# An antibody Fv against a Bacillota DUF192 domain-containing protein

The antibody covered a surface of this DUF192 domain-containing protein made mostly of loops, with a short helix to one side. Exposed phenylalanines, a methionine and a tryptophan formed a hydrophobic patch, bordered by arginines and lysines. The structures and binding effects described here were all predicted, not measured, and may be mistaken.

Target sequence: MKIRNISKSNVLVKNGMLADNFFTRFKGLMGKKELKKGEALCIKPCKGIHTFFMRFNIDAVFINKKGKVCKIIKNLRPWKIAPYVKEAEMVIELPKGAVDEFMIEIGDKIVFRNL

Starting Fv: VH: QVQLPESGPRLVKPSETLSLTCSVSGESIIGTKSLYTWIRQHPGKGLEWIGNIDDFGSTDYSPSLKTRLTISIDTSKNQFYLRLNSATAADTAVYYCARTRFYFSGRPSDVTYDAVWGQGTTVTVSS VL: DIVMTQSPLSLPVTPGEPASISCRSSQSDLNDDYIDVYDWYLQKPGQSPQLLIYLISNRASGVPDRFSGSGSGTYFTLKISRVEAEDVGVYYCMQIGDDTTTFGQGTKVEIK

Backbone model:
Amino acid sequence: MKIRNISKSNVLVKNGMLADNFFTRFKGLMGKKELKKGEALCIKPCKGIHTFFMRFNIDAVFINKKGKVCKIIKNLRPWKIAPYVKEAEMVIELPKGAVDEFMIEIGDKIVFRNL
Amino acid sequence: QVQLPESGPRLVKPSETLSLTCSVSGESIIGTKSLYTWIRQHPGKGLEWIGNIDDFGSTDYSPSLKTRLTISIDTSKNQFYLRLNSATAADTAVYYCARTRFYFSGRPSDVTYDAVWGQGTTVTVSS
Amino acid sequence: DIVMTQSPLSLPVTPGEPASISCRSSQSDLNDDYIDVYDWYLQKPGQSPQLLIYLISNRASGVPDRFSGSGSGTYFTLKISRVEAEDVGVYYCMQIGDDTTTFGQGTKVEIK
């Protein structure tokens, strides 16, 4: 899955993973040792996440039903529960620093090439 | 009922390895989302975290102990272990094992957990 | 290194009175945007520690409703609405961080 930030004219993710069922959404990134550059986990539907049992920090980007960024959490550490974001439809978990690297801001339009 | 008896030598000579076993009874380690933790309490002092291992095999160690410390788990024996090399008198303490089991519902914010501690075992490091 | 600082360290109480214990984390990057793993334990005389409160405000199974927890950021509090004789012991706060777990120094609660 490829993910583009149209508002910033960049490609965030070339090889995104989709978690769209109970098992994959529950498992998330637990037990993994890293998330490489160009990788992401997209969780849909999703309004909140946790980082329990994670071994690395992430950036989390919350996307509403209109495909726009509605919440950003940078450098989210393990063993946290992120707040529930009522308007969110999806969360993109990215390597830490991706929000700054790709200039992601509230209101940016995100487009997915989903198969 | 879940119980976590600690076992191992109660007297350890200086420079030798302090080795303890925590045996988990009343539940299986397999298929859980849990932290398996070692804690100690020096005479008349508070609780000191030593380290933990999860059921993915990942460890975290107290910075003050990590150069001497190994924690391991054997899911087939339903046990986890503490090894503390190069023991000194400063390692004299009551040693506890504990297990924190996490329960995740369909919502990420609906995390619950409980904890069970062993009864503790006194280890004395003395010549 | 995270330091957990409890206050007070000694708390004499009369049965039936309220009690309050606070804990402060030295972790400077905490904020209101997420929930940290902050727990409270009680070690009764001659016993192993037992979990009282987890994730700031949730009572563990079997814990009486006179115990409550609250807080945000780096500051959180355990309250006992009416202390009973069985509540004596040493109370510890604890934080699980990304690569370490830290206990507070303990607060000794005793009747008097």

Antibody residues are marked HC (heavy chain) or LC (light chain), and unmarked residues belong to the target. Numbering is sequential along each chain and follows no antibody scheme. Each step was made on, and compared with, the parent sequence, meaning the best design up to that point.

## CDR-L1 at K80

The first step, LC D36S, was predicted to strengthen binding. The aspartate had lain against K80 and formed a salt bridge with it, whereas the serine made a hydrogen bond. A small neutral partner may suit this lysine because it costs less to strip of water than a carboxylate, particularly in a loop already rich in acids. LC D36S entered the parent sequence.

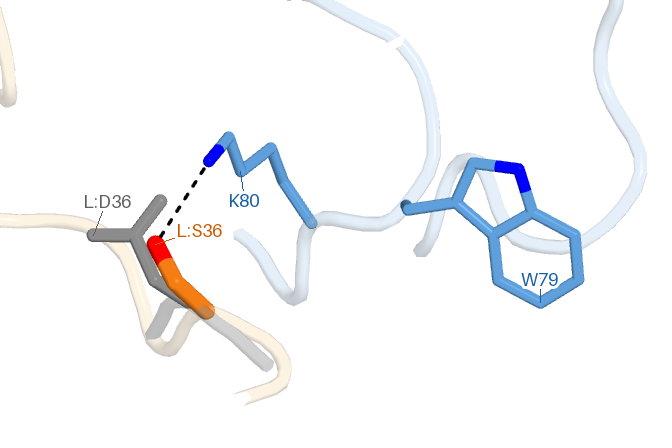
LC D36S near W79 and K80, with the old side chain in gray, the new one in orange and target residues in blue. Only one of the repeated predictions is pictured each time, with dashes for its possible hydrogen bonds; some don't hold up in repeat predictions, and the text doesn't count them.

## CDR-H3 and CDR-H1 around the aromatic patch

HC R107N, in CDR-H3, left the modelled interface about as good as before. The arginine had rested against Y84, and the shorter asparagine found no lasting partner, which suggests that the Y84 contact contributed little. The parent sequence was kept.

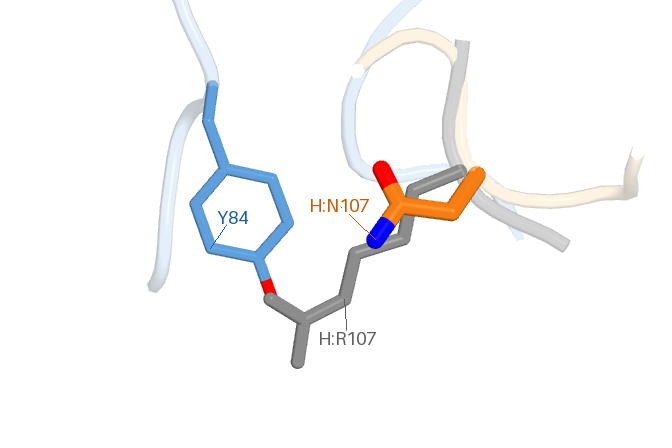
HC R107N beside Y84.

With HC S34N, in CDR-H1, predicted binding was essentially unchanged. Both side chains only grazed F53. Neighbouring HC L35 lost its contacts with F53 and W79, and HC S109 replaced HC P108 against G48, but these shifts brought no net benefit and the substitution was dropped.

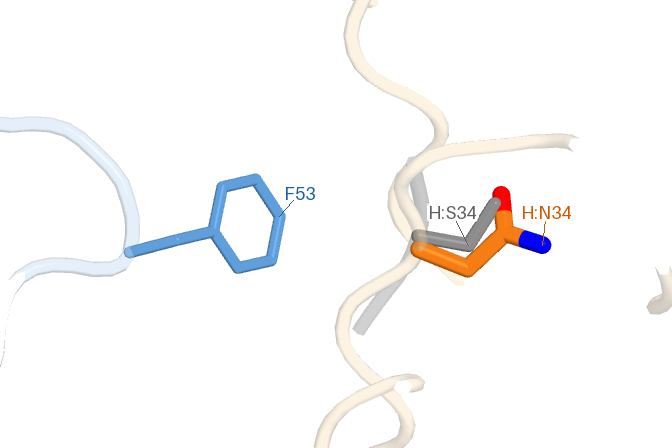
HC S34N beside F53.

Next came HC G106E, in CDR-H3, which made no appreciable difference to predicted binding. The glycine had had no steady contact, while the glutamate lay against F22 and F26 on the helix. Any gain from covering these rings may have been offset by placing a charge beside them without a salt bridge. The parent sequence stood.

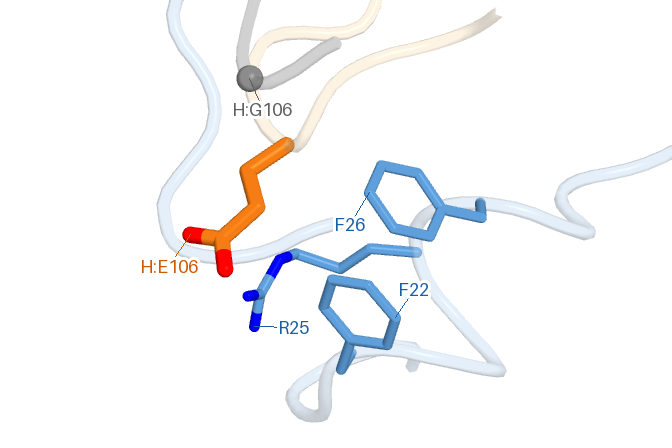
HC G106E facing F22, R25 and F26.

Combining HC S34N, HC G106E and HC R107N also gave a modelled interface on a par with the parent sequence. HC N34 still skimmed F53, HC E106 now only brushed R25, and HC N107 took over the arginine's contact with Y84. LC D98 gained P78 as HC L35 lost F53. Substitutions that were neutral separately stayed neutral together, and the set was not adopted.

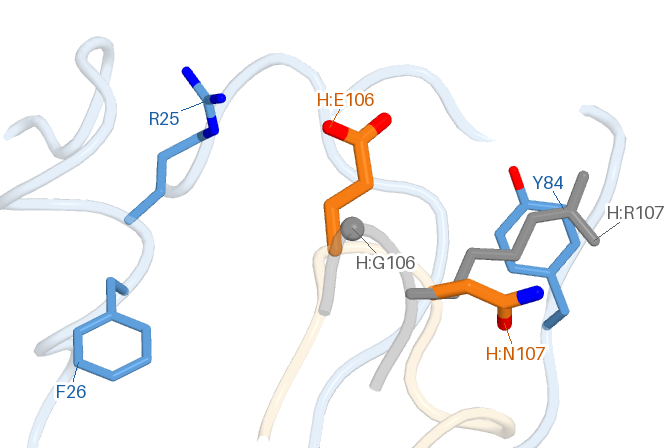
HC R107N and HC G106E with R25, F26 and Y84.

## The hydrophobic centre at M30, F52 and F53

The modelled interface deteriorated with HC F56W, HC V111W and LC L55I. In CDR-H2, HC W56 covered the same M30, G31 and F53 as the phenylalanine had. HC V111 had fitted against F52 and I81, but the tryptophan lay on H50 instead, while LC I55 kept I81 and added F52. HC P108 moved from G48 and I49 to Y84. Crowding of CDR-H3 by the bulky HC W111 is a plausible cause, though no substitution was tested alone. All were discarded.

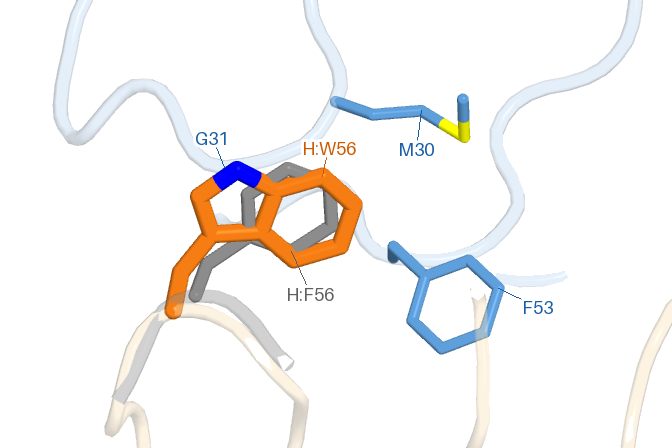
HC F56W against M30, G31 and F53.

HC S58V with HC F104M was predicted to weaken binding severely. In the parent sequence, HC S58 had sat against R55, and the ring of HC F104 had nestled among F26, M30, H50, F52 and F53. The variant could not be placed on the target with confidence, so its contacts are unknown. A flexible methionine may have been a poor stand-in for a flat ring, or the branched valine may have disturbed CDR-H2 beside R55. The pair was rejected.

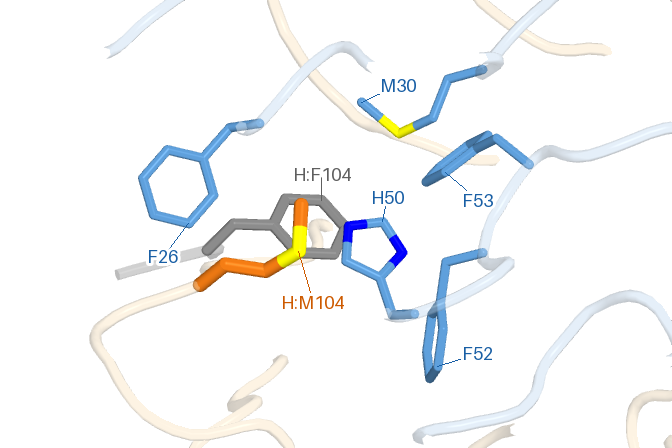
HC F104M, laid onto the earlier design's pose, among F26, M30, H50, F52 and F53.

The set HC F104N, HC S105T and LC D33L was predicted to weaken binding. Of the phenylalanine's partners, HC N104 retained only F26. HC T105, like the serine, made no stable contact. LC D33 had lain on P83 in the parent model, and the leucine merely skirted K71, I73, A82 and P83. A small polar amide is ill suited to covering a hydrophobic patch, so this step and the previous one both point to the HC F104 ring, without isolating it. The parent sequence was retained.

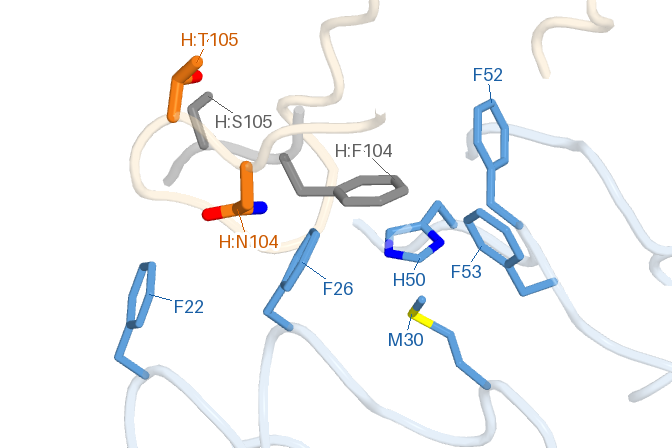
HC F104N and HC S105T near F22, F26, M30, H50, F52 and F53.

## The rim at G48, R55 and R77

Together, HC P108I, LC L30D and LC D98G had no clear effect on predicted binding. The proline had lain on G48 and I49, and the isoleucine met R25 and C46 instead. LC D30 lost the leucine's faint contact with K80. In CDR-L3, LC G98 gave up the aspartate's contact with R77 and only glanced off W79. These rim positions appeared tolerant, although opposing effects could have cancelled. Nothing was carried forward.

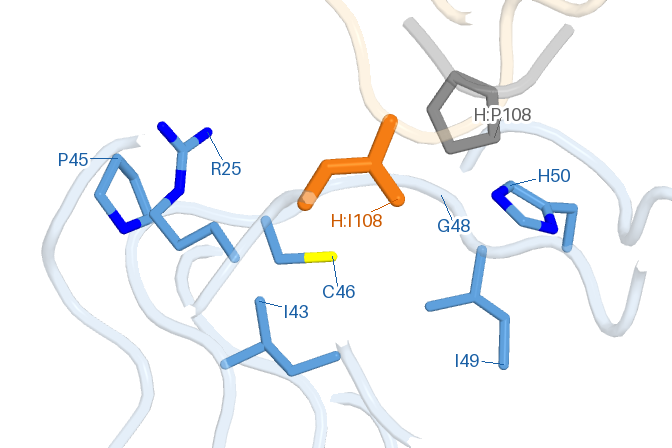
HC P108I near R25, C46, G48, I49 and H50.

Pairing HC D60Y with LC D98G neither improved nor degraded the modelled interface to any clear extent. The salt bridge from HC D60 to R55 gave way to light tyrosine contacts with M54, R55 and W79, and LC G98 again let go of R77. HC S58 gained a hydrogen bond to R55, which may have compensated for the lost charge pair. The parent sequence stayed as it was.

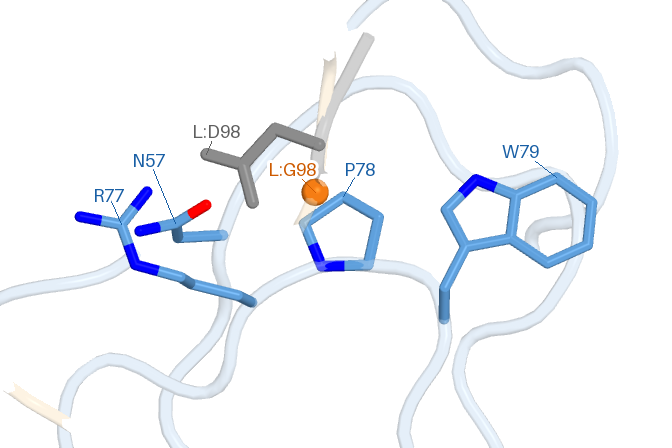
LC D98G near N57, R77, P78 and W79.

## CDR-H3 along the helix

Predicted binding held level with HC S105N. Neither serine nor asparagine engaged the target consistently, so one small polar group probably served as well as the other. The substitution was not kept.

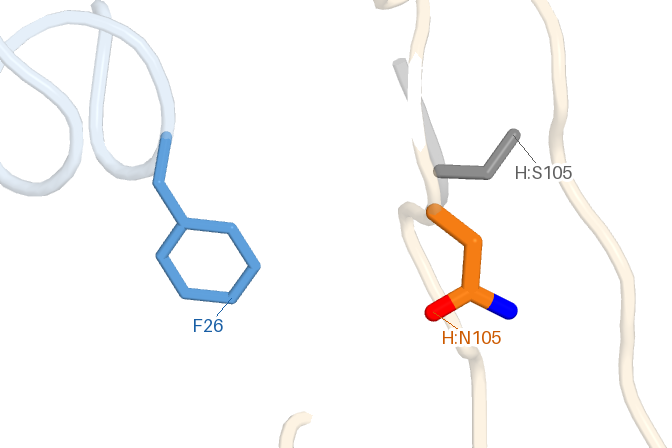
HC S105N near F26.

The modelled interface improved when HC I29G was combined with HC G106E. HC E106 lay on F22 and this time formed a salt bridge with R25, giving its charge a partner. HC position 29, in CDR-H1, had no steady target contact before or after, but nearby HC K33 gained F26 and HC L35 lost F53. Since HC G106E alone had been neutral, the glycine may have let the loops settle differently, though it was never tested by itself. Both substitutions joined the parent sequence.

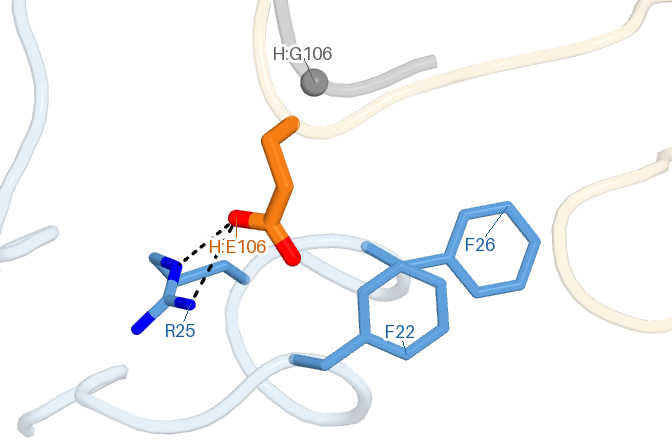
HC G106E facing F22, R25 and F26.

## Around F53 and W79

A large loss of binding was predicted for HC D54E, LC S36H and LC G97L. HC E54 kept the aspartate's contact with F53 and added a salt bridge to R55. LC H36 preserved the hydrogen bond to K80 and also leaned on that lysine. LC L97 brushed R77 and K80, where the glycine had brushed W79, and LC D99 gained a hydrogen bond to W79. However, HC F56 came away from M30 and G31, and HC K33 left F53 as HC L35 returned to it. The larger side chains may have unseated the hydrophobic packing, but the contacts do not fully explain so steep a fall. The set was discarded.

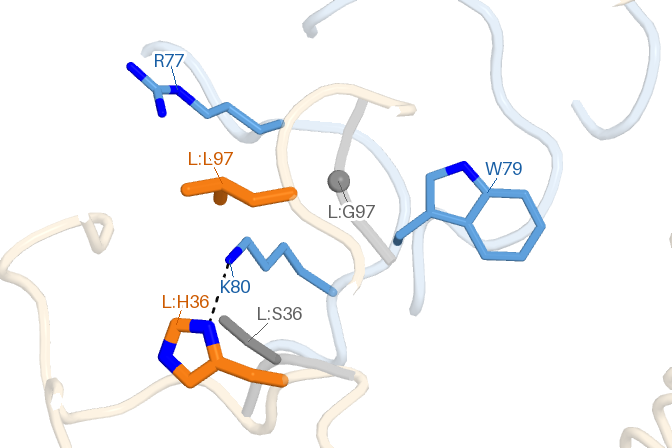
LC S36H and LC G97L near R77, W79 and K80.

HC K33V, HC F102L and HC R107N were together predicted to strengthen binding. HC V33 kept the lysine's contacts with M30 and F53, though not F26, and removed a positive charge from the hydrophobic patch. HC L102 held F52 and F53 and exchanged W79 for F26. HC N107 only lightly met F26 and Y84. Meanwhile HC L35 regained F53, and HC F104 moved off H50, F52 and F53 toward F22 and F23. HC R107N had been neutral in an earlier background, so repacking around the valine and leucine is the likelier explanation, although the shares cannot be separated. All three were carried forward.

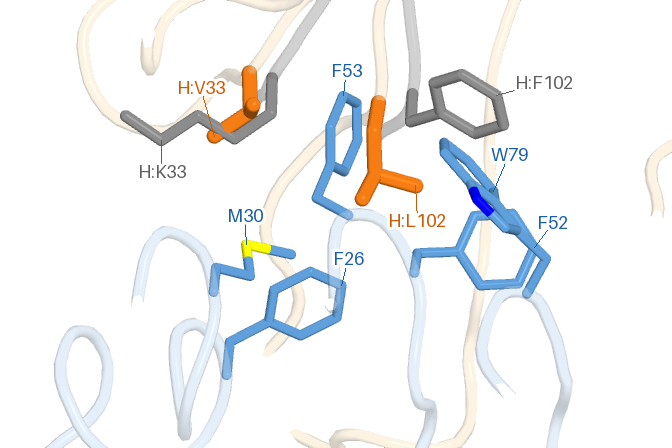
HC F102L and HC K33V among F26, M30, F52, F53 and W79.

## The resulting interface

The best design overall carried HC I29G, HC K33V, HC F102L, HC G106E, HC R107N and LC D36S. It had a confidently modelled interface and was predicted to bind far better than the starting Fv.

Its sequence: VH: QVQLPESGPRLVKPSETLSLTCSVSGESGIGTVSLYTWIRQHPGKGLEWIGNIDDFGSTDYSPSLKTRLTISIDTSKNQFYLRLNSATAADTAVYYCARTRLYFSENPSDVTYDAVWGQGTTVTVSS VL: DIVMTQSPLSLPVTPGEPASISCRSSQSDLNDDYISVYDWYLQKPGQSPQLLIYLISNRASGVPDRFSGSGSGTYFTLKISRVEAEDVGVYYCMQIGDDTTTFGQGTKVEIK

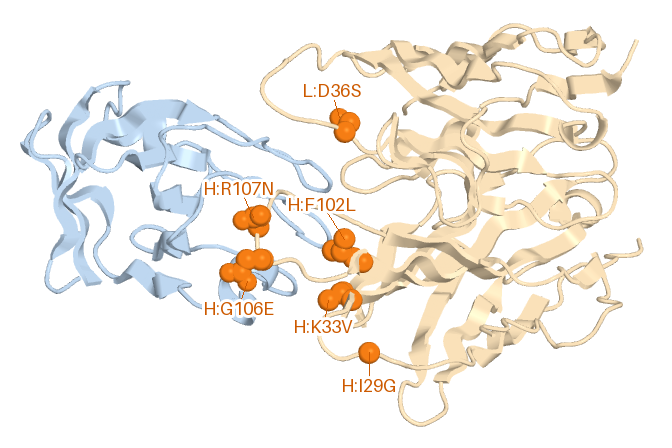
The whole final complex, with the target in pale blue, the antibody in pale orange and side chains that differ from the start as orange spheres.

## What the target favored

The predictions favored hydrophobic cover over F26, M30, F52, F53, W79 and I81. Compact aliphatic side chains provided it at HC V33, HC L35, HC L102, HC V111, LC V37, LC L55 and LC I96. Aromatic rings served at HC F56, over M30 and G31, and at HC F104, which ended against F22, F23, F26 and K27.

Around the basic rim, the models favored a small neutral hydrogen-bonding group at LC position 36 for K80, and a glutamate at HC position 106 when it could pair with R25. The best design also paired HC D60 with R55, LC D33 with K71, and LC D29 and LC D98 with R77, although HC D60 and LC D98 appeared replaceable. Backbone hydrogen bonds joined HC T59 to R55 and LC I35 to I81.

The predictions argued against giving up the ring at HC position 104, and against added bulk at HC positions 54, 56 and 111 or LC positions 36 and 97, though each warning came from combined substitutions. Above all, they did not favor extra polar contacts at the rim when packing over the hydrophobic centre was lost.